User: A tyrosine grouped with a leucine, an isoleucine and a phenylalanine marks the site on this target, a peptidyl-prolyl cis-trans isomerase. The binder is a 79-residue minibinder.

Target: MQIAKDKVAEIDYILRVEGEIVDRSEDGEPLTYLHGHGNIIPGLEKALEGKSAGDQVKATVTPEEGYGVYDEENTDQLDLADFDDDVEVGATYFGETDGGELVPFTVLGLSGDKVEVDYNHMLAGETLDFEVTVRSVRDATPEELEHGHAHFDGMDADFDEDE

Starting binder: QVKYYNSKYFIGGGISIDLGDSKIAKKQVEEIRNNKSKLERLRKVLEVLIKYKSLELHNYKIALEVYEEVEYELKKLKQ

Structure prediction before any mutation:
Amino acid sequence: MQIAKDKVAEIDYILRVEGEIVDRSEDGEPLTYLHGHGNIIPGLEKALEGKSAGDQVKATVTPEEGYGVYDEENTDQLDLADFDDDVEVGATYFGETDGGELVPFTVLGLSGDKVEVDYNHMLAGETLDFEVTVRSVRDATPEELEHGHAHFDGMDADFDEDE
Amino acid sequence: QVKYYNSKYFIGGGISIDLGDSKIAKKQVEEIRNNKSKLERLRKVLEVLIKYKSLELHNYKIALEVYEEVEYELKKLKQ
Repeated sequence: MQIAKDKVAEIDYILRVEGEIVDRSEDGEPLTYLHGHGNIIPGLEKALEGKSAGDQVKATVTPEEGYGVYDEENTDQLDLADFDDDVEVGATYFGETDGGELVPFTVLGLSGDKVEVDYNHMLAGETLDFEVTVRSVRDATPEELEHGHAHFDGMDADFDEDE
Repeated sequence: QVKYYNSKYFIGGGISIDLGDSKIAKKQVEEIRNNKSKLERLRKVLEVLIKYKSLELHNYKIALEVYEEVEYELKKLKQ
């Protein structure tokens, strides 16, 4: 069975940026995702299209197909008084637009009563070097297709935290 | 050794979630499991992260696990 739209794949992966490992699956815990729905970055989705269990894939993903091109204008200064929580450099917070849309940002630093923030993804502008092993491919369930993302086996149907 | 760039998310109302460690994240949901408004805020934030913004892959995995747990806890509070 090949990875295609509406398939659920399990992958083991390593992500390198400038030779450093910045993300990877843990041993025995592959990433499960629903393909063709934008749940992973587009460059990686393209690289996995048509692959089958046992395939090993090396992919270099440009910023445009990764976490975006870095935009220096995608920054702002916010008032420290507007934060409900303590401000931590490098942590992610959420602002709300006039339309009620949540917008994540990271804190770059503090300057007096101002907080310098960045709306770019932390990996924006980076070239991404992936090494992937495809572990399994299956058809998505009707529930996974309706929700637009993969589920753990039995999670939606009979998941019970008290188990 | 893996150095995750982004693991801590402050979602407002004194709530944070660690999307870099599944055990920490589950404990954070447990701390608010009886608070409907906090669970609803966390769900809203997770929906934004999962459906409309690309996460790093380790964040995505944990965000999805946490989202399912938040949905389960909200269903319990409706009953």

Model: Every structure and effect here is predicted, and none rests on a binding measurement. Each design is compared with the reference, the best binder so far, which is initially the starting sequence.

User: What does Y5P do to the strength of the complex?

Model: Nothing notable, by prediction. The binder's loop residue Y5 lies against target V22, M122 and L123, whereas proline only grazes G90 and M122. The ring's packing seems dispensable in this setting, and the reference stays.

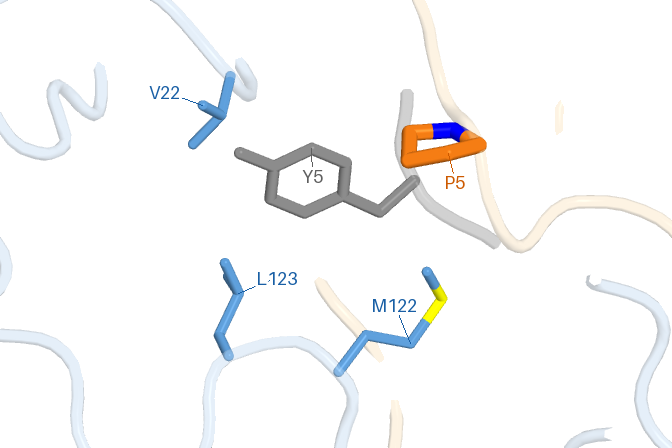
Y5P near target V22, M122 and L123, with the old side chain gray, the new one orange and target residues blue. Throughout, dashed lines are the polar contacts of just the one model drawn; some don't hold up in repeat predictions, and the text doesn't count them.

User: Do V2Y and Y9Q strengthen the binder's hold?

Model: No, predicted binding stays roughly where it was. In the binder's opening loop, tyrosine rests on target R24 just as valine does. On its strand, Q9 keeps target T92 but gives up F94, with no evident net cost. Neither replacement is kept.

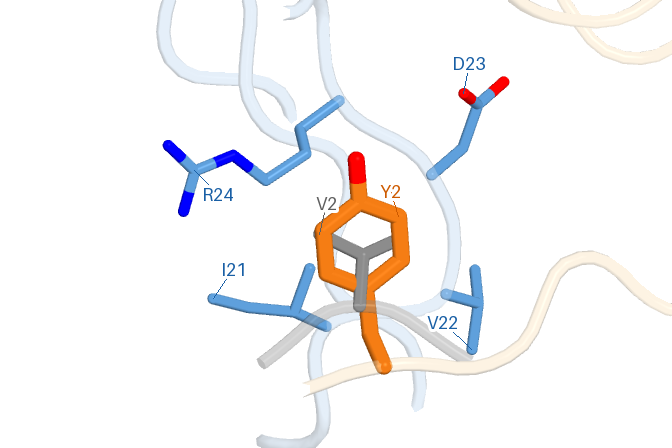
V2Y beside target I21, V22, D23 and R24.

User: Rank Y9F with S37E against the reference: which binds more strongly?

Model: Neither; they look equivalent in the model. Phenylalanine covers target T92 and F94 as tyrosine does, suggesting the hydroxyl adds little. Position 37, in the binder's second helix, has no lasting target contact either way. The reference stands.

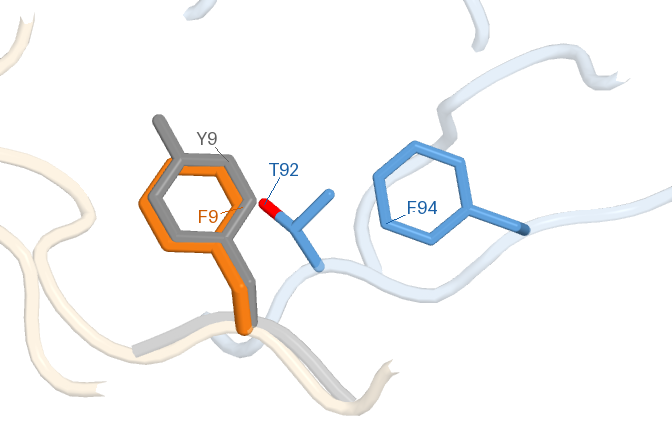
Y9F beside target T92 and F94.

User: In the model, do F10Y and V45A tighten or loosen the complex?

Model: They tighten the modelled complex, and both are carried forward. On the binder's strand, Y10 retains the phenylalanine's packing on target D85, A91 and Y93. It adds a hydrogen bond to target E88, and its backbone now pairs with F94 as well as T92.

In the second helix, the smaller A45 still touches target F94, while binder L49 gains target P104. A hydroxyl suits this acidic edge, but the gain cannot be assigned to either replacement alone.

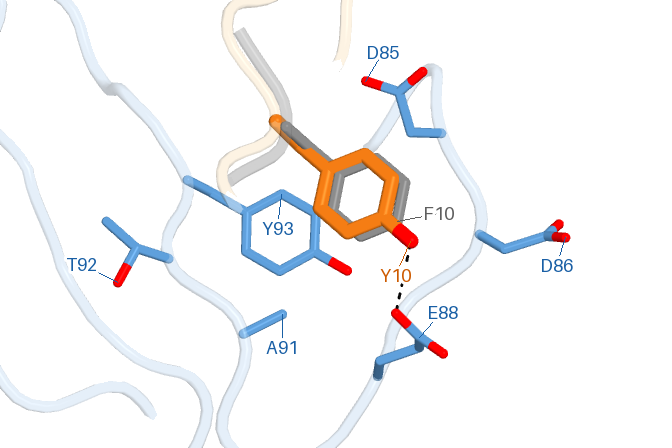
F10Y among target D85, E88, A91, T92 and Y93.

User: If the binder carried L57V and K61H, would binding get stronger?

Model: No, it is predicted to weaken instead, so both are dropped. From the binder's third helix, L57 reaches into a hydrophobic pocket of target Y13, L31, I40 and F130; the shorter valine reaches only Y13. H61 loses the lysine's salt bridge to target E29 and its contact with F152. Either loss could be responsible.

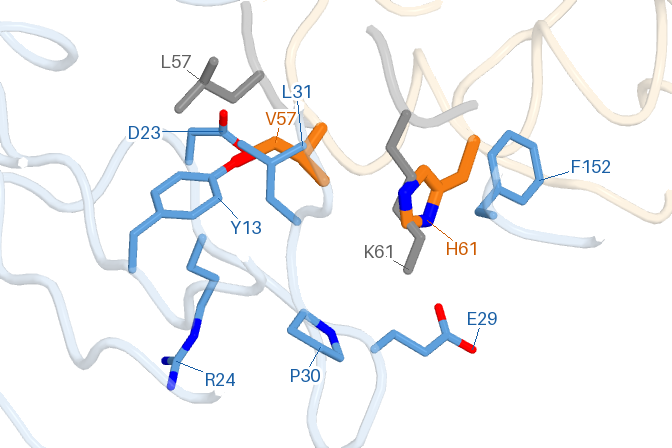
L57V and K61H near target Y13, D23, E29, L31 and F152.

User: What does E69M do to the strength of the complex?

Model: Nothing notable in the prediction. In the reference, this third-helix glutamate has no steady partner on the target, and methionine merely brushes target F159. That is probably too little burial to matter, and E69 stays.

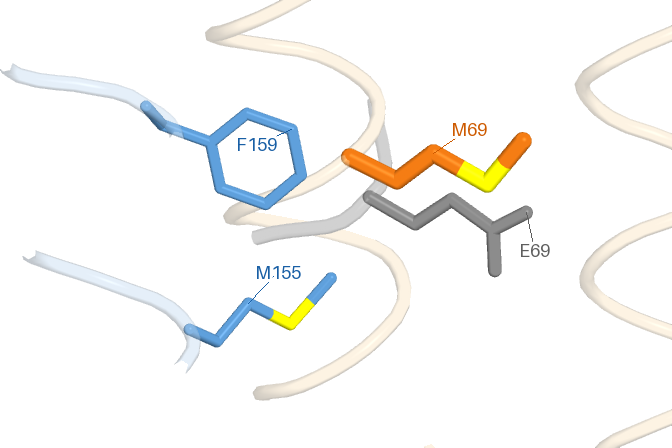
E69M near target M155 and F159.

User: Does N59Q strengthen the binder's hold?

Model: Yes, it strengthens predicted binding and joins the reference. Neither amide at this third-helix position contacts the target steadily, so local contacts do not explain the gain. Elsewhere, binder K3 gains a backbone hydrogen bond with target I21, while other contacts come and go. Glutamine favors helices more than asparagine does, which might help indirectly.

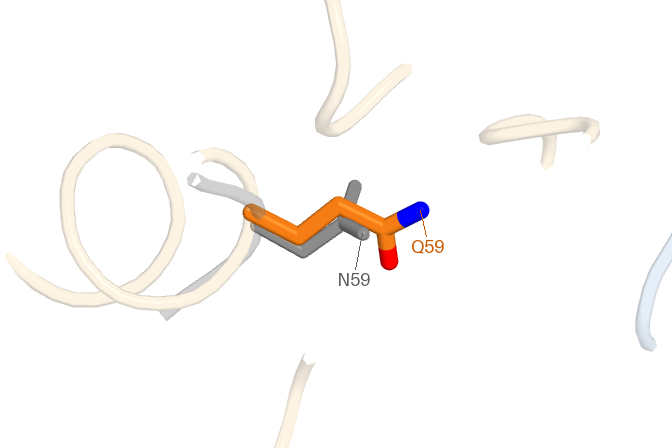
N59Q, with no target residue close enough to be drawn.

User: Rank V2S against the reference: which binds more strongly?

Model: The reference does, according to the model, and it is retained. Binder V2 now nestles against target I21, V22 and R24, while serine finds no steady contact, and the neighboring K3 loses its backbone bond to target I21. Since tyrosine was tolerated earlier, some nonpolar bulk here may hold the loop down.

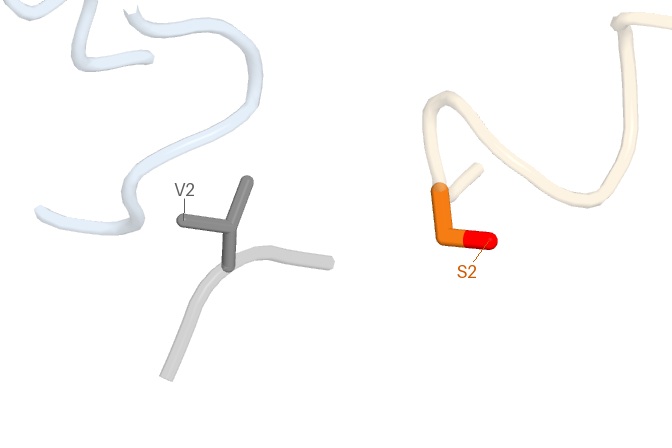
V2S with the old binder laid onto the new pose and no target residue close enough to be drawn.

User: In the model, do H58F and V66A tighten or loosen the complex?

Model: They loosen the modelled complex greatly and are discarded. Both sit in the binder's third helix. F58 preserves the backbone hydrogen bonds to target Y13 and D23, but loses the histidine side chain's hydrogen bond and packing with D23. A nonpolar ring is a poor partner for a carboxylate, which may explain the drop. Position 66 lacks steady target contact, though alanine could affect the binder's fold.

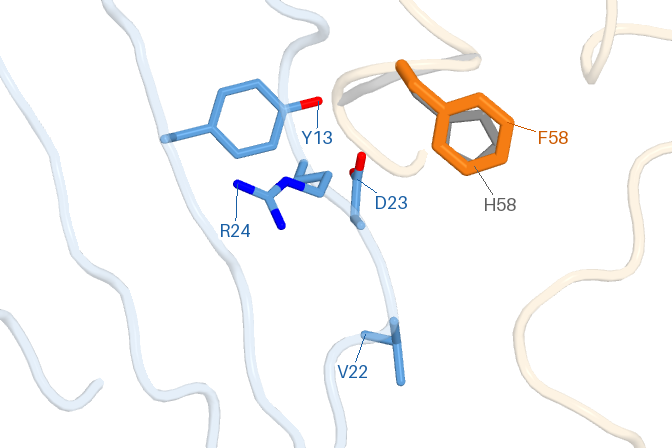
H58F beside target Y13, V22, D23 and R24.

User: If the binder carried N6Y and Y9I, would binding get stronger?

Model: No, the prediction is much weaker binding, and the reference holds. The binder's loop residue N6 hydrogen-bonds to target E88 and fits against G90 and A91; tyrosine abandons all three for M122. On the strand, I9 keeps target T92 and adds F94. Losing the small polar anchor at position 6 is the likelier cause, though it is not tested alone.

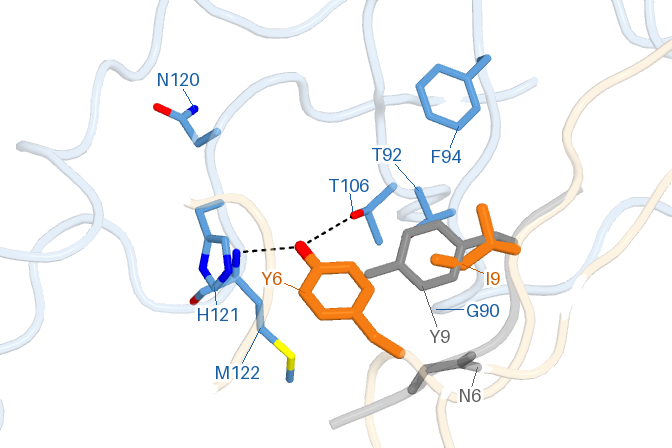
N6Y and Y9I near target G90, T92, F94 and M122.

User: What do Y4N and K61Q do to the strength of the complex?

Model: They weaken it sharply in the prediction, so neither stays. In the binder's opening loop, N4 loses the tyrosine's contact with target D23. Q61 trades the salt bridge to target E29 for a hydrogen bond to the P30 backbone and contact with F152. Binder H58 also loses its side-chain grip on target D23, so the damage may be spread over several positions.

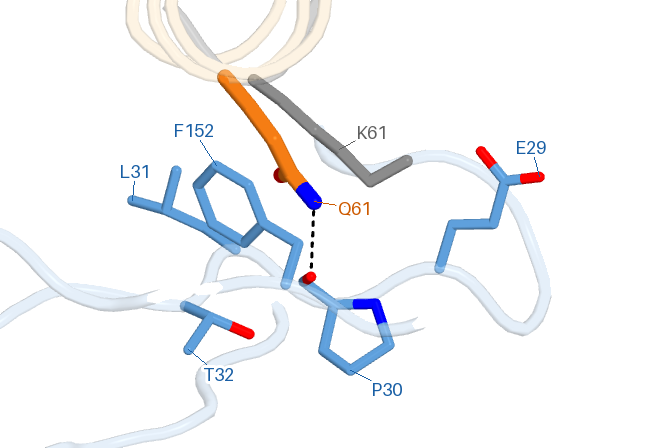
K61Q near target E29, P30, L31 and F152.

User: Do Y9F and Y60T strengthen the binder's hold?

Model: No, predicted binding gets far weaker, and both are set aside. F9 touches target T92 as before. In the third helix, Y60 spans target L31 and N39, whereas threonine scarcely reaches N39. Because Y9F was harmless in an earlier pairing, suspicion falls on losing the large ring at the pocket's rim.

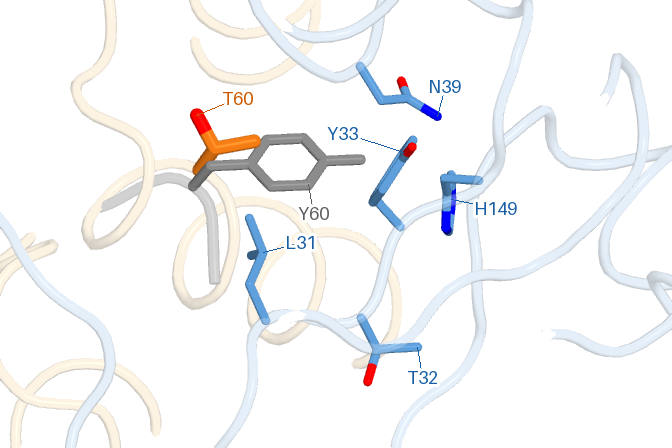
Y60T near target L31, Y33, N39 and H149.

User: Rank L55V with E56T against the reference: which binds more strongly?

Model: The variant appears stronger in the model and becomes the reference. Both positions lie in the loop before the binder's third helix. The backbone hydrogen bond from position 55 moves from target Y67 to H121, and T56 rests on target D23 and M122 where glutamate touched L123. Binder K53 also gains target N39 and H121.

Removing a negative charge near target D23 plausibly helps, as might a reseated loop, but the two replacements are not separated.

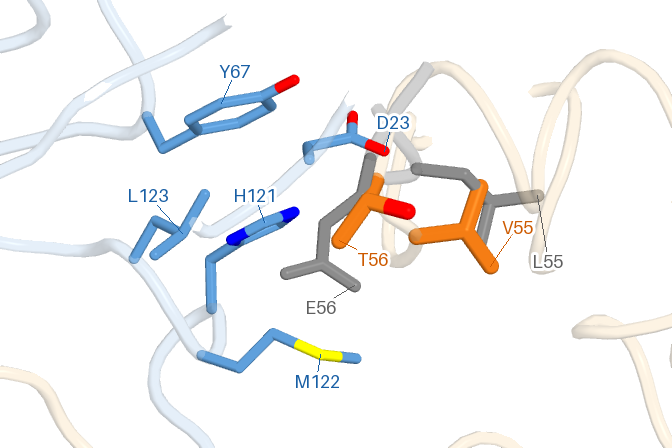
L55V and E56T among target D23, Y67, H121, M122 and L123.

User: In the model, do Y5L and Y10P tighten or loosen the complex?

Model: They loosen the modelled complex markedly and are not adopted. L5 lies on target V22, M122 and L123, but lacks the tyrosine's hydrogen bond to the V22 backbone. P10 keeps only target Y93, losing D85, A91, the bond to E88 and backbone pairing with T92. Proline has no amide hydrogen for strand pairing, making it the stronger suspect.

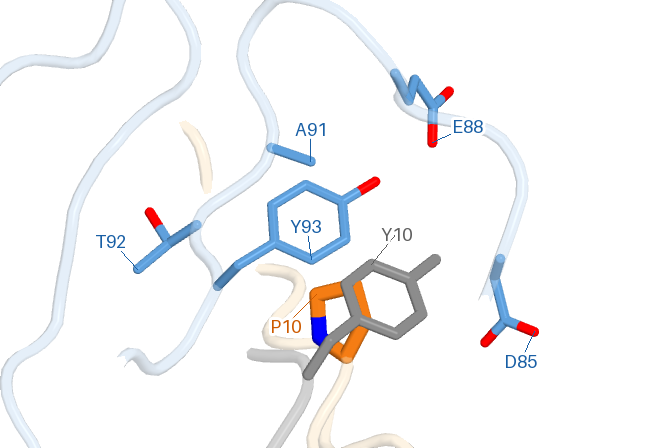
Y10P near target D85, E88, A91, T92 and Y93.

User: If the binder carried L57K, would binding get stronger?

Model: No, it is expected to weaken greatly, so leucine stays. Lysine still lies along target Y13, L31 and I40 and adds a hydrogen bond to the N39 backbone, but loses F130. This single replacement suggests that one hydrogen bond cannot repay the cost of placing a charge in a hydrophobic pocket.

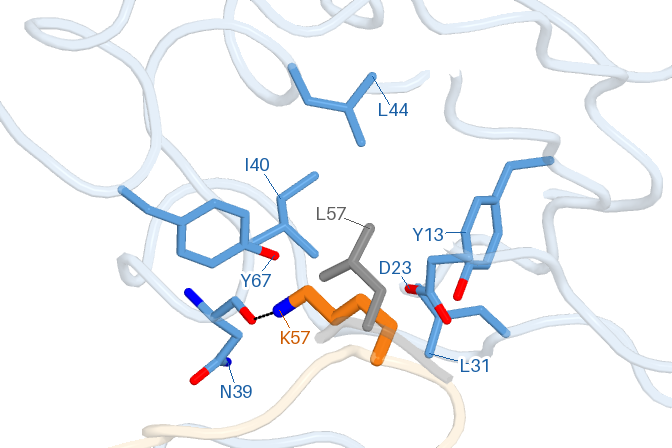
L57K among target Y13, D23, L31, N39 and I40.

User: What do T56N and K61L do to the strength of the complex?

Model: They weaken the predicted complex substantially, leaving the reference unchanged. N56 keeps target D23 but loses M122. L61 touches target F152 but cannot form the salt bridge to E29. Binder N6 also loses its bonds to target E88 and G90, so no single cause stands out.

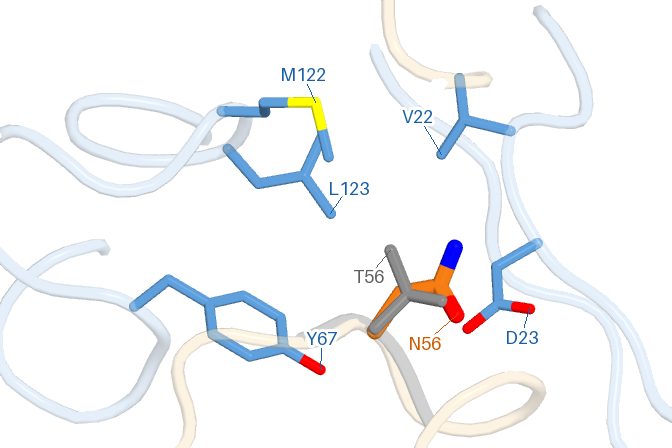
T56N near target V22, D23, M122 and L123.

User: Do Y5Q and K61R strengthen the binder's hold?

Model: No, predicted binding gets much weaker, and neither is kept. R61 preserves the packing and salt bridge with target E29, while Q5 loses both target V22 and M122. That points toward position 5. Proline was tolerated there in the starting binder, so either the loop now depends more on tyrosine, or arginine has a cost the contacts do not show.

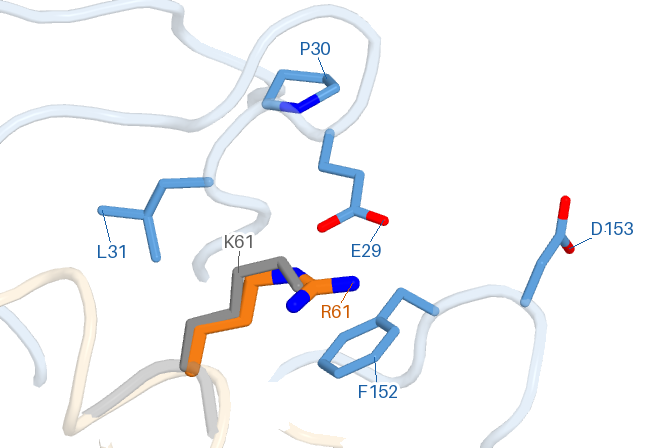
K61R near target E29, P30, L31 and F152.

User: Rank K53N with S54A against the reference: which binds more strongly?

Model: Neither; the model makes them equivalent, so the reference stays. In the loop before the binder's third helix, N53 keeps the hydrogen bonds to target G38 and H121, losing only the packing on N39. Serine and alanine at position 54 both just skim target P104 and H121. The lysine's charge appears unnecessary.

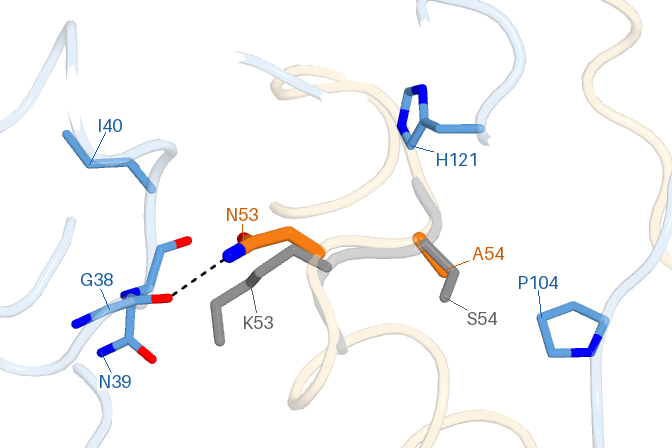
K53N and S54A near target G38, N39, P104 and H121.

User: Which design is best overall?

Model: The one carrying F10Y, V45A, L55V, E56T and N59Q. It is predicted to bind far more strongly than the starting binder, with a confidently modelled interface.

Final binder: QVKYYNSKYYIGGGISIDLGDSKIAKKQVEEIRNNKSKLERLRKALEVLIKYKSVTLHQYKIALEVYEEVEYELKKLKQ

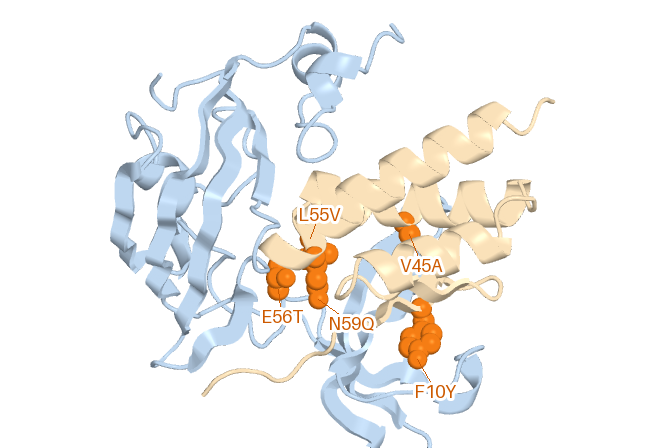
The whole final complex, with the target pale blue, the binder pale orange and side chains that differ from the start as orange spheres.

User: What does this target want from a binder?

Model: The predictions favor leucine at binder position 57, filling the pocket of target Y13, L31, I40 and F130. Around it, they favor polar H58 near target D23, a large ring at 60 by target N39, and lysine at 61 facing target E29. Small, neutral T56 with V55 suits the target's D23, H121 and M122, and Q59 helps without direct contact.

On the other side, they favor a binder strand paired with target T92, with Y10 and N6 hydrogen-bonding to target E88. In the opening loop, they favor nonpolar bulk at position 2 and keeping Y4 and Y5. Binder positions 9, 37, 53, 54 and 69 look more forgiving.

The clearest things to avoid are lysine at 57 and serine at 2. Proline at 10, bulk at 6, phenylalanine at 58, shorter side chains at 57 or 60, and loss of charge at 61 also look unfavorable, though that evidence comes only from paired replacements.